# Reshaping a nanobody against a ribbon-helix-helix protein

An arginine sits on one helix of the target, with an acidic residue a turn away on either side. That target is a ribbon-helix-helix domain-containing protein from Rhodospirillales, and the binder was a 113-residue nanobody. All structures and binding outcomes here were predicted by computer, not measured in a laboratory.

Target sequence: MSGHAGQVMQIRNVKINGRRTSIRLEPTLWDAIEDICRREGLGLDDLCNRVAAERPASNFTSSLRCWVVDYYRGTLAAA

Starting nanobody: EVQLVESGGGVVQPGGSLRLSCVASRILVSRTAMAWYRQTPGNQRDWLATIYARGLLQYADSVKGRFTVSRDNAKNTVYLQMNSLRPEDTALYYCRDEKNGYWGQGTLVTVSS

In silico complex, binder last:
Amino acid sequence: MSGHAGQVMQIRNVKINGRRTSIRLEPTLWDAIEDICRREGLGLDDLCNRVAAERPASNFTSSLRCWVVDYYRGTLAAA
Amino acid sequence: EVQLVESGGGVVQPGGSLRLSCVASRILVSRTAMAWYRQTPGNQRDWLATIYARGLLQYADSVKGRFTVSRDNAKNTVYLQMNSLRPEDTALYYCRDEKNGYWGQGTLVTVSS
Repeated sequence: MSGHAGQVMQIRNVKINGRRTSIRLEPTLWDAIEDICRREGLGLDDLCNRVAAERPASNFTSSLRCWVVDYYRGTLAAA
Repeated sequence: EVQLVESGGGVVQPGGSLRLSCVASRILVSRTAMAWYRQTPGNQRDWLATIYARGLLQYADSVKGRFTVSRDNAKNTVYLQMNSLRPEDTALYYCRDEKNGYWGQGTLVTVSS
């Protein structure tokens, strides 16, 4: 899917802190997350738990997007 | 089954150093994100540091500059070098396989005078 407004969002369920959480993201972001998991040897639930613990902002989806951007920019270690 | 065995914990004075080891079996630390956590009684486990499969390092703010994570792929071992230790660093320390969700048994670090 392109990055244009109006992309069909995809919902996936993940387990964060022992609870099922529904996350809605653009397909391009899910593709990026899967790529990171493959490259770095992470599980999806564990990536999400990492993001939730490190960035306990009220908007988890925004934190996850920022984490993905920081990964590709090479700035995760700046935390 | 995956096994993670931590060692290197002990009693140390404030300002001291310890090096923890985590030996893994049935996974390759070179292909698996590996992390260190710690836990005090009555609290959740706190994330400290991660070494990702491709070598990227990430640290919690509370330990940045004092703790260093590293690995030796030939020994299939991950390390946590802890410097400038403080009494609040007293905890049970765990390594974790961030791909498959396996935990080690933990190694106790006590920082007291």

Numbering runs sequentially along each chain, without an antibody scheme. Each candidate was made by changing the parent sequence, the best nanobody up to that point.

## Tyrosine in place of Leu56, valine in place of Glu98

Versus the parent sequence, this candidate was predicted to be a far weaker binder. Leu56 had rested against the target's Tyr71 and Leu76, while Glu98 made a backbone hydrogen bond to its Gly43. The candidate could not be placed reliably on the target, leaving its new contacts unknown.

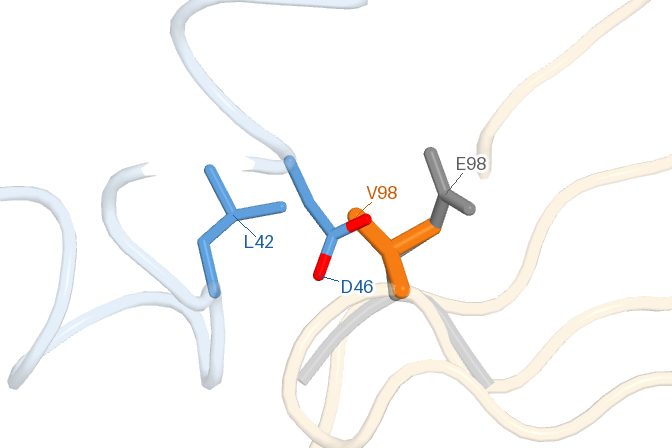
Valine (orange) in place of Glu98 (gray), overlaid on the parent pose beside target Leu42 and Asp46 (blue). Here and below, any dashes link polar atoms that lie close in one sampled model; some don't hold up in repeat predictions, and the text doesn't count them.

## Isoleucine in place of Leu57

With Ile57, the nanobody's affinity was expected to fall sharply. Leu57 had only grazed the target's Ala77, and no dependable complex emerged after the change. So faint a contact does not explain the loss.

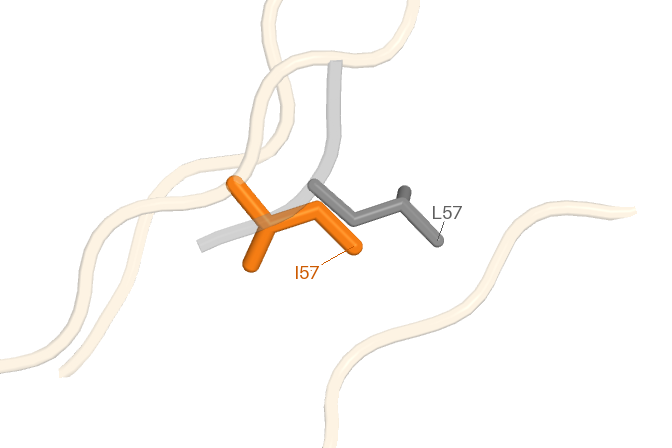
Isoleucine in place of Leu57, with no target residue near enough to draw.

## Glycine in place of Arg31, lysine in place of Arg96

Swapped into the parent sequence, these changes severely impaired predicted binding and left the pose uncertain. Arg31 had been peripheral, but Arg96 formed a salt bridge with the target's Asp46. Lysine keeps the charge yet may lack the reach, though the glycine could also be responsible.

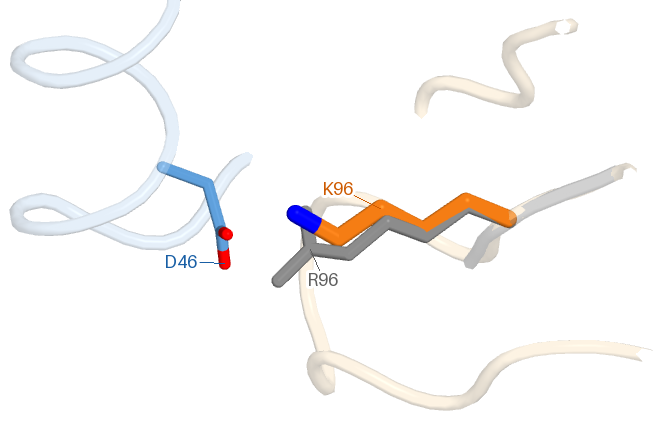
Lysine in place of Arg96, overlaid on the parent pose near target Asp46.

## Phenylalanine in place of Lys99

The Phe99 candidate was modelled as far weaker than its parent, with no clear placement. Lys99 had lain against the target's loop at Gly41 and Leu42, where a rigid ring may fit less easily than a flexible chain.

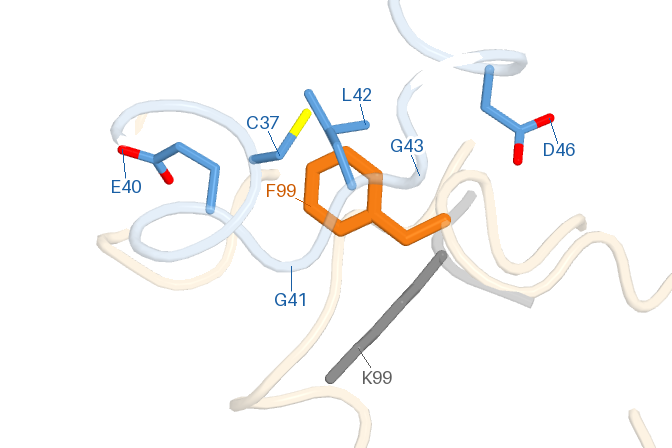
Phenylalanine in place of Lys99, overlaid on the parent pose near target Gly41 and Leu42.

## Phenylalanine in place of Tyr52 and Arg96, arginine in place of Leu56

With these three changes, computed affinity dropped steeply and the binding geometry was unresolved. Tyr52, which had touched the target's Glu40 and Leu42, lost its hydroxyl. Position 56 gained a charge at a hydrophobic contact, and position 96 lost the charge needed for its salt bridge.

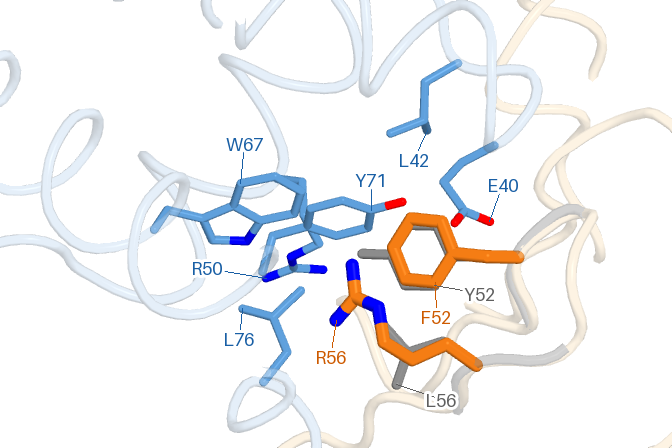
Phenylalanine in place of Tyr52 and arginine in place of Leu56, overlaid on the parent pose near target Glu40, Leu42 and Tyr71.

## Leucine in place of Thr32, phenylalanine in place of Arg54, glutamate in place of Gly101

Introduced together, these changes impaired predicted binding and gave no trustworthy pose. Thr32 and Arg54 had both bordered the target's Glu40, while Gly101 made no lasting contact. Bulky hydrophobic groups may be poor neighbours for that glutamate.

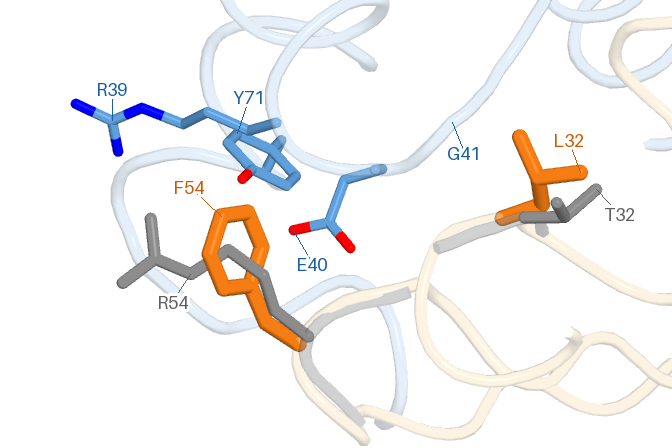
Phenylalanine in place of Arg54 and leucine in place of Thr32, overlaid on the parent pose near target Arg39 and Glu40.

## Tyrosine in place of Arg31, proline in place of Tyr52 and Leu56

Against the parent sequence, this candidate was predicted to bind far more weakly, and its position was unclear. Arg31 had merely brushed the target's Gly41, but the prolines replaced two packing side chains in CDR2, the second binding loop, and may have distorted its backbone.

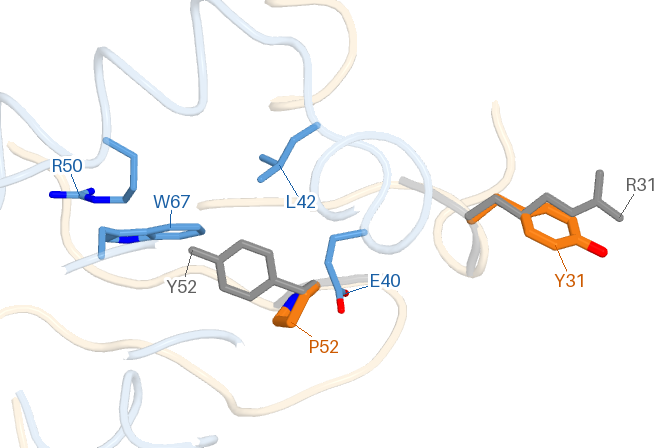
Tyrosine in place of Arg31 and proline in place of Tyr52, overlaid on the parent pose near target Glu40 and Leu42.

## Isoleucine in place of Tyr52, serine in place of Arg54

A nanobody carrying Ile52 and Ser54 was expected to lose much of its affinity. Both original residues had leaned on the target's Glu40. No convincing complex formed, perhaps because isoleucine cannot reproduce tyrosine's broad, flat surface.

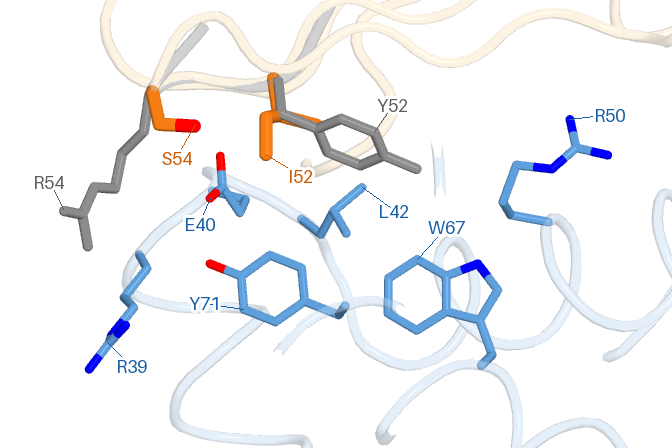
Isoleucine in place of Tyr52 and serine in place of Arg54, overlaid on the parent pose near target Arg39, Glu40 and Leu42.

## Asparagine in place of Leu56, proline in place of Tyr59

This pair greatly weakened modelled binding and left the pose in doubt. Asparagine put a polar amide where leucine had met the target's Tyr71 and Leu76. Tyr59 had no stable target contact, but proline there could disturb the nanobody's own fold.

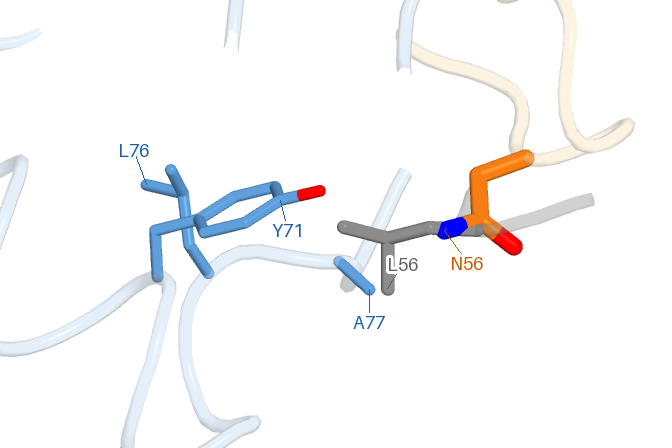
Asparagine in place of Leu56, near target Tyr71, Leu76 and Ala77.

## Tyrosine in place of Gln58, asparagine in place of Lys99

Compared with its parent, this was computed to be a much weaker binder, without a settled orientation. Gln58 had hydrogen-bonded to the target's Glu54, and Lys99 had covered its Gly41 and Leu42. Disrupting either patch might account for the result.

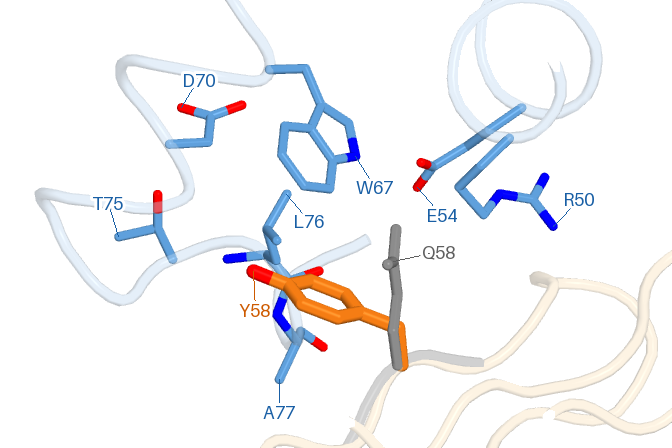
Tyrosine in place of Gln58, overlaid on the parent pose near target Glu54, Trp67 and Leu76.

## Aspartate in place of Arg31, isoleucine in place of Leu56

With Asp31 and Ile56, predicted affinity rose, and this candidate became the parent sequence. Both inherited their predecessors' contacts: Asp31 skimmed the target's Gly41, and Ile56 sat against its Tyr71 and Leu76.

Elsewhere, the nanobody's Tyr52 gained packing with target Leu47 and Trp67, and its Gly55 gained a backbone hydrogen bond to target Ala79. Its Lys64 and Glu98 lost hydrogen bonds to target Ala79 and Gly43, respectively. Isoleucine, hydrophobic like leucine but branched nearer the backbone, may have seated CDR2 better, although neither change was tested alone.

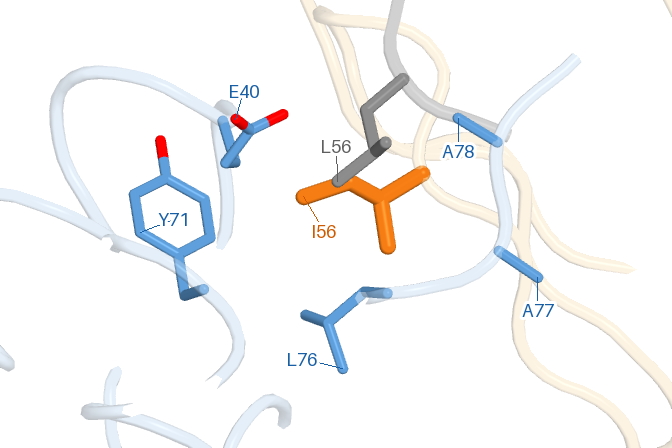
Isoleucine in place of Leu56, near target Tyr71 and Leu76.

## Leucine in place of Thr50 and Ile51, threonine in place of Gly55

Added to the new parent sequence, these changes badly impaired predicted binding, and no reliable pose remained. Thr50 and Ile51 had made only glancing contacts. Gly55's hydrogen bond to target Ala79 may have required a backbone shape that threonine adopts poorly.

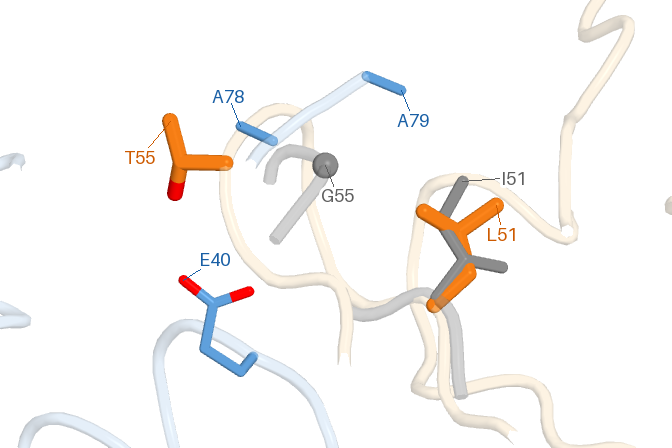
Threonine in place of Gly55 and leucine in place of Ile51, overlaid on the parent pose near target Glu40, Ala78 and Ala79.

## Glycine in place of Thr32, alanine in place of Arg54, threonine in place of Glu98

Versus the parent sequence, this candidate was predicted to be a far stronger binder, and all three changes were carried forward. Arg54 had held a positive charge near the target's Arg39. Ala54 removed it, kept the backbone hydrogen bond to target Glu40 and nestled against target Tyr71.

In the parent, Glu98 had formed a salt bridge with the target's Arg50 but also sat near its negative Asp46. Neutral Thr98 hydrogen-bonded to that arginine and touched target Leu42. Gly32, like the threonine before it, made little contact.

The pose shifted too, bringing the nanobody's Trp47, Ile56 and Gln58 against target Glu54, Gly74 and Trp67, respectively. Some backbone hydrogen bonds to target Glu40 and Gly41 were lost, as was packing on target Leu47. Relief of charge repulsion is a plausible explanation, but no single change can take the credit.

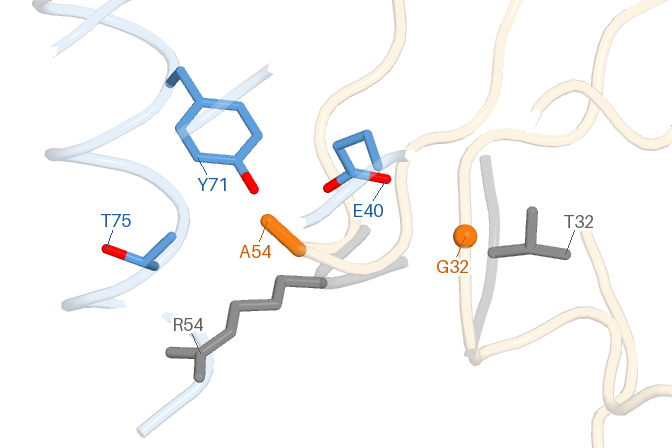
Alanine in place of Arg54 and glycine in place of Thr32, with the old binder overlaid on the new pose near target Glu40, Tyr71 and Thr75.

## Threonine in place of Ala54, tyrosine in place of Ile56, alanine in place of Lys99

With this trio, affinity was expected to fall a long way. Thr54 touched the target's Thr75 but lacked alanine's backbone hydrogen bond to its Glu40. Tyr56 traded target Gly74 for Trp67 and Asp70, while Ala99 scarcely reached target Gly41. The added aromatic packing apparently did not repay these losses.

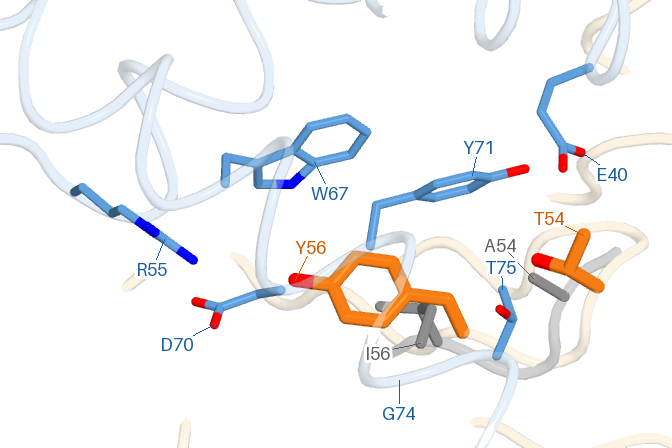
Tyrosine in place of Ile56 and threonine in place of Ala54, near target Trp67, Asp70, Tyr71 and Thr75.

## Aspartate in place of Thr98

Swapped in alone, Asp98 boosted predicted binding and joined the parent sequence. It preserved the contact with target Leu42 and turned threonine's hydrogen bond to target Arg50 into a salt bridge. That attraction seemingly outweighed renewed repulsion from target Asp46. Glutamate had made the same bridge earlier without the Leu42 contact, so the shorter acid may suit this spot better, though the two were never compared directly.

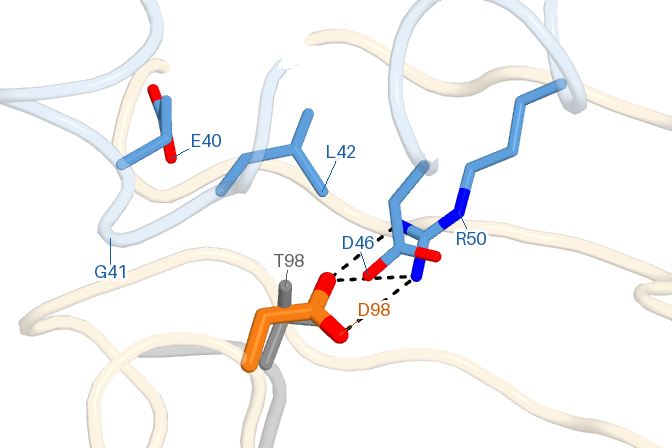
Aspartate in place of Thr98, near target Leu42, Asp46 and Arg50.

## Isoleucine in place of Ala33, lysine in place of Ile56

This candidate was modelled as a far weaker binder than its parent. Ala33's backbone had hydrogen-bonded to the target's Glu40, whereas Ile33 pressed against its Leu42 and Arg50. Lys56 left target Gly74 and lay along Trp67, Asp70 and Tyr71.

The pose moved, and the nanobody's Tyr37, Trp47 and Thr50 all lost hold of target Arg50. Extra bulk at position 33 may have displaced them, although lysine could have contributed.

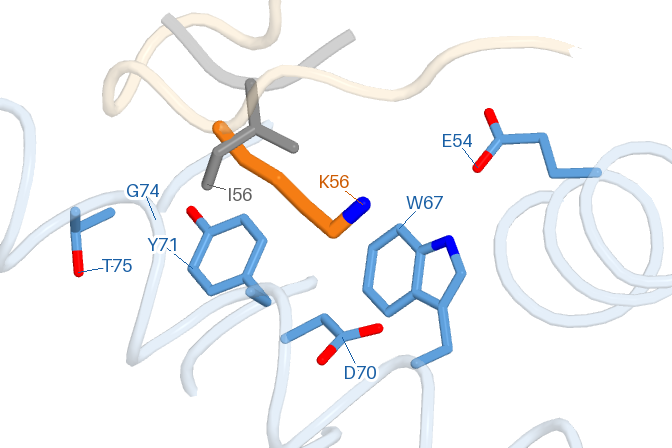
Lysine in place of Ile56, near target Trp67, Asp70 and Tyr71.

## Asparagine in place of Ala54, phenylalanine in place of Ile56

With Asn54 and Phe56, computed affinity fell. Asn54 hydrogen-bonded to the target's Thr75 and Tyr71 backbone but gave up the bond to its Glu40. Phe56, like tyrosine and lysine before it, reached target Trp67 and Asp70 at the expense of Gly74. The new contacts were apparently worth less than the old ones.

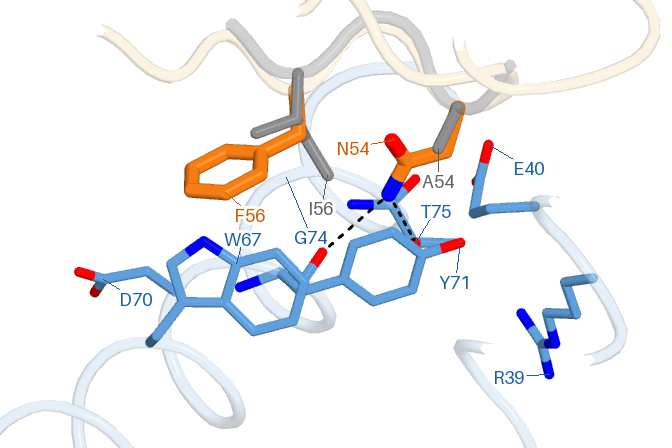
Asparagine in place of Ala54 and phenylalanine in place of Ile56, near target Glu40, Trp67, Tyr71 and Thr75.

## Serine in place of Ala35, lysine in place of Thr50

These changes sharply reduced predicted binding and produced no credible pose. Ala35 had just reached the target's Arg50, and the nanobody's Thr50 had hydrogen-bonded to it. A long, positive lysine there would probably crowd and repel the arginine.

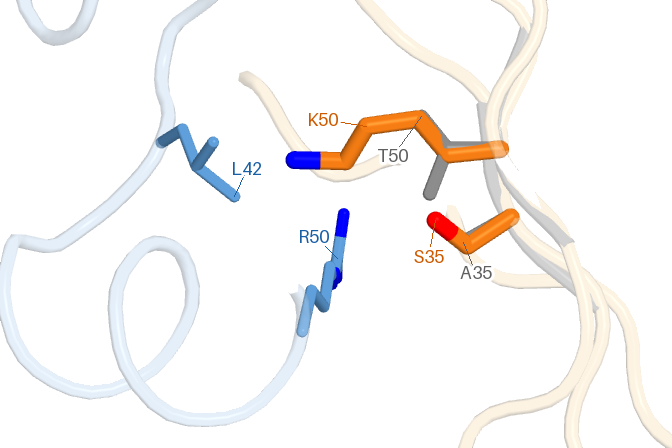
Lysine in place of Thr50 and serine in place of Ala35, overlaid on the parent pose near target Leu42 and Arg50.

## Leucine in place of Thr50, alanine in place of Tyr52

Next to the parent sequence, this candidate was predicted to be far weaker, and its placement was uncertain. Leucine lacks the hydroxyl that threonine offered to target Arg50. Alanine is probably too small to replace a ring that had spanned target Glu40, Leu42, Trp67 and Tyr71.

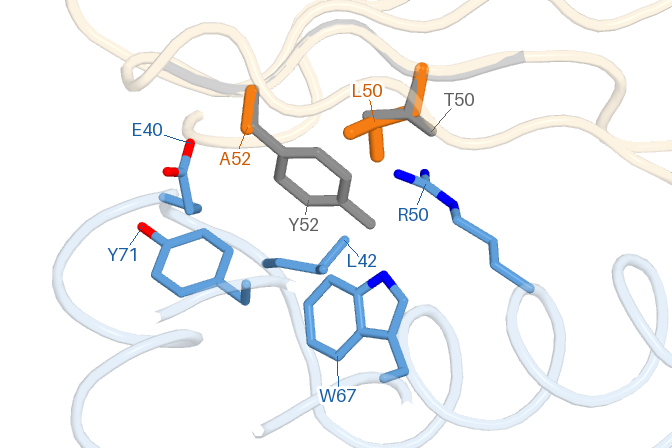
Alanine in place of Tyr52 and leucine in place of Thr50, overlaid on the parent pose near target Leu42, Arg50, Trp67 and Tyr71.

## The resulting nanobody

The best design overall was the candidate that introduced Asp98, which also carried Asp31, Gly32, Ala54 and Ile56. It was predicted to bind far better than the starting nanobody, with a confidently modelled interface.

Final sequence: EVQLVESGGGVVQPGGSLRLSCVASRILVSDGAMAWYRQTPGNQRDWLATIYAAGILQYADSVKGRFTVSRDNAKNTVYLQMNSLRPEDTALYYCRDDKNGYWGQGTLVTVSS

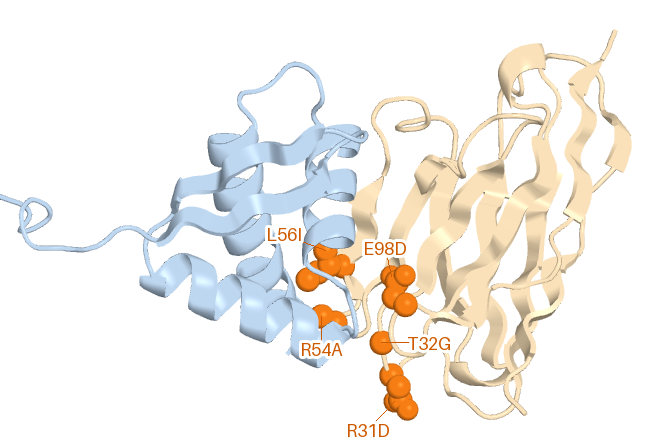
The whole final complex, with the target pale blue, the nanobody pale orange and side chains that differ from the start as orange spheres.

## What this target wants from a binder

The predictions favor a binder that surrounds the target's Arg50, with hydroxyls at nanobody positions 37 and 50, a tryptophan at 47 and a short acid at 98. The target's flanking acids also had partners: Asp46 formed a salt bridge with nanobody Arg96, and Glu54 a hydrogen bond with nanobody Gln58.

Around the target's Glu40, they favor small residues, with alanines at nanobody positions 33, 53 and 54 hydrogen-bonding through their backbones. Packing came from the nanobody's aromatic Tyr52, its compact, hydrophobic Ile56 against target Tyr71 and Gly74, and its flexible Lys99 over target Gly41.

Single changes argued against isoleucine at nanobody position 57 and phenylalanine at 99. The other warnings are less certain because the changes came in groups: avoid bulk at 33 and 54, positive charge facing target Arg39 or Arg50, aromatic or polar side chains at 56, prolines in CDR2, and replacing the nanobody's Thr50, Tyr52 or Arg96.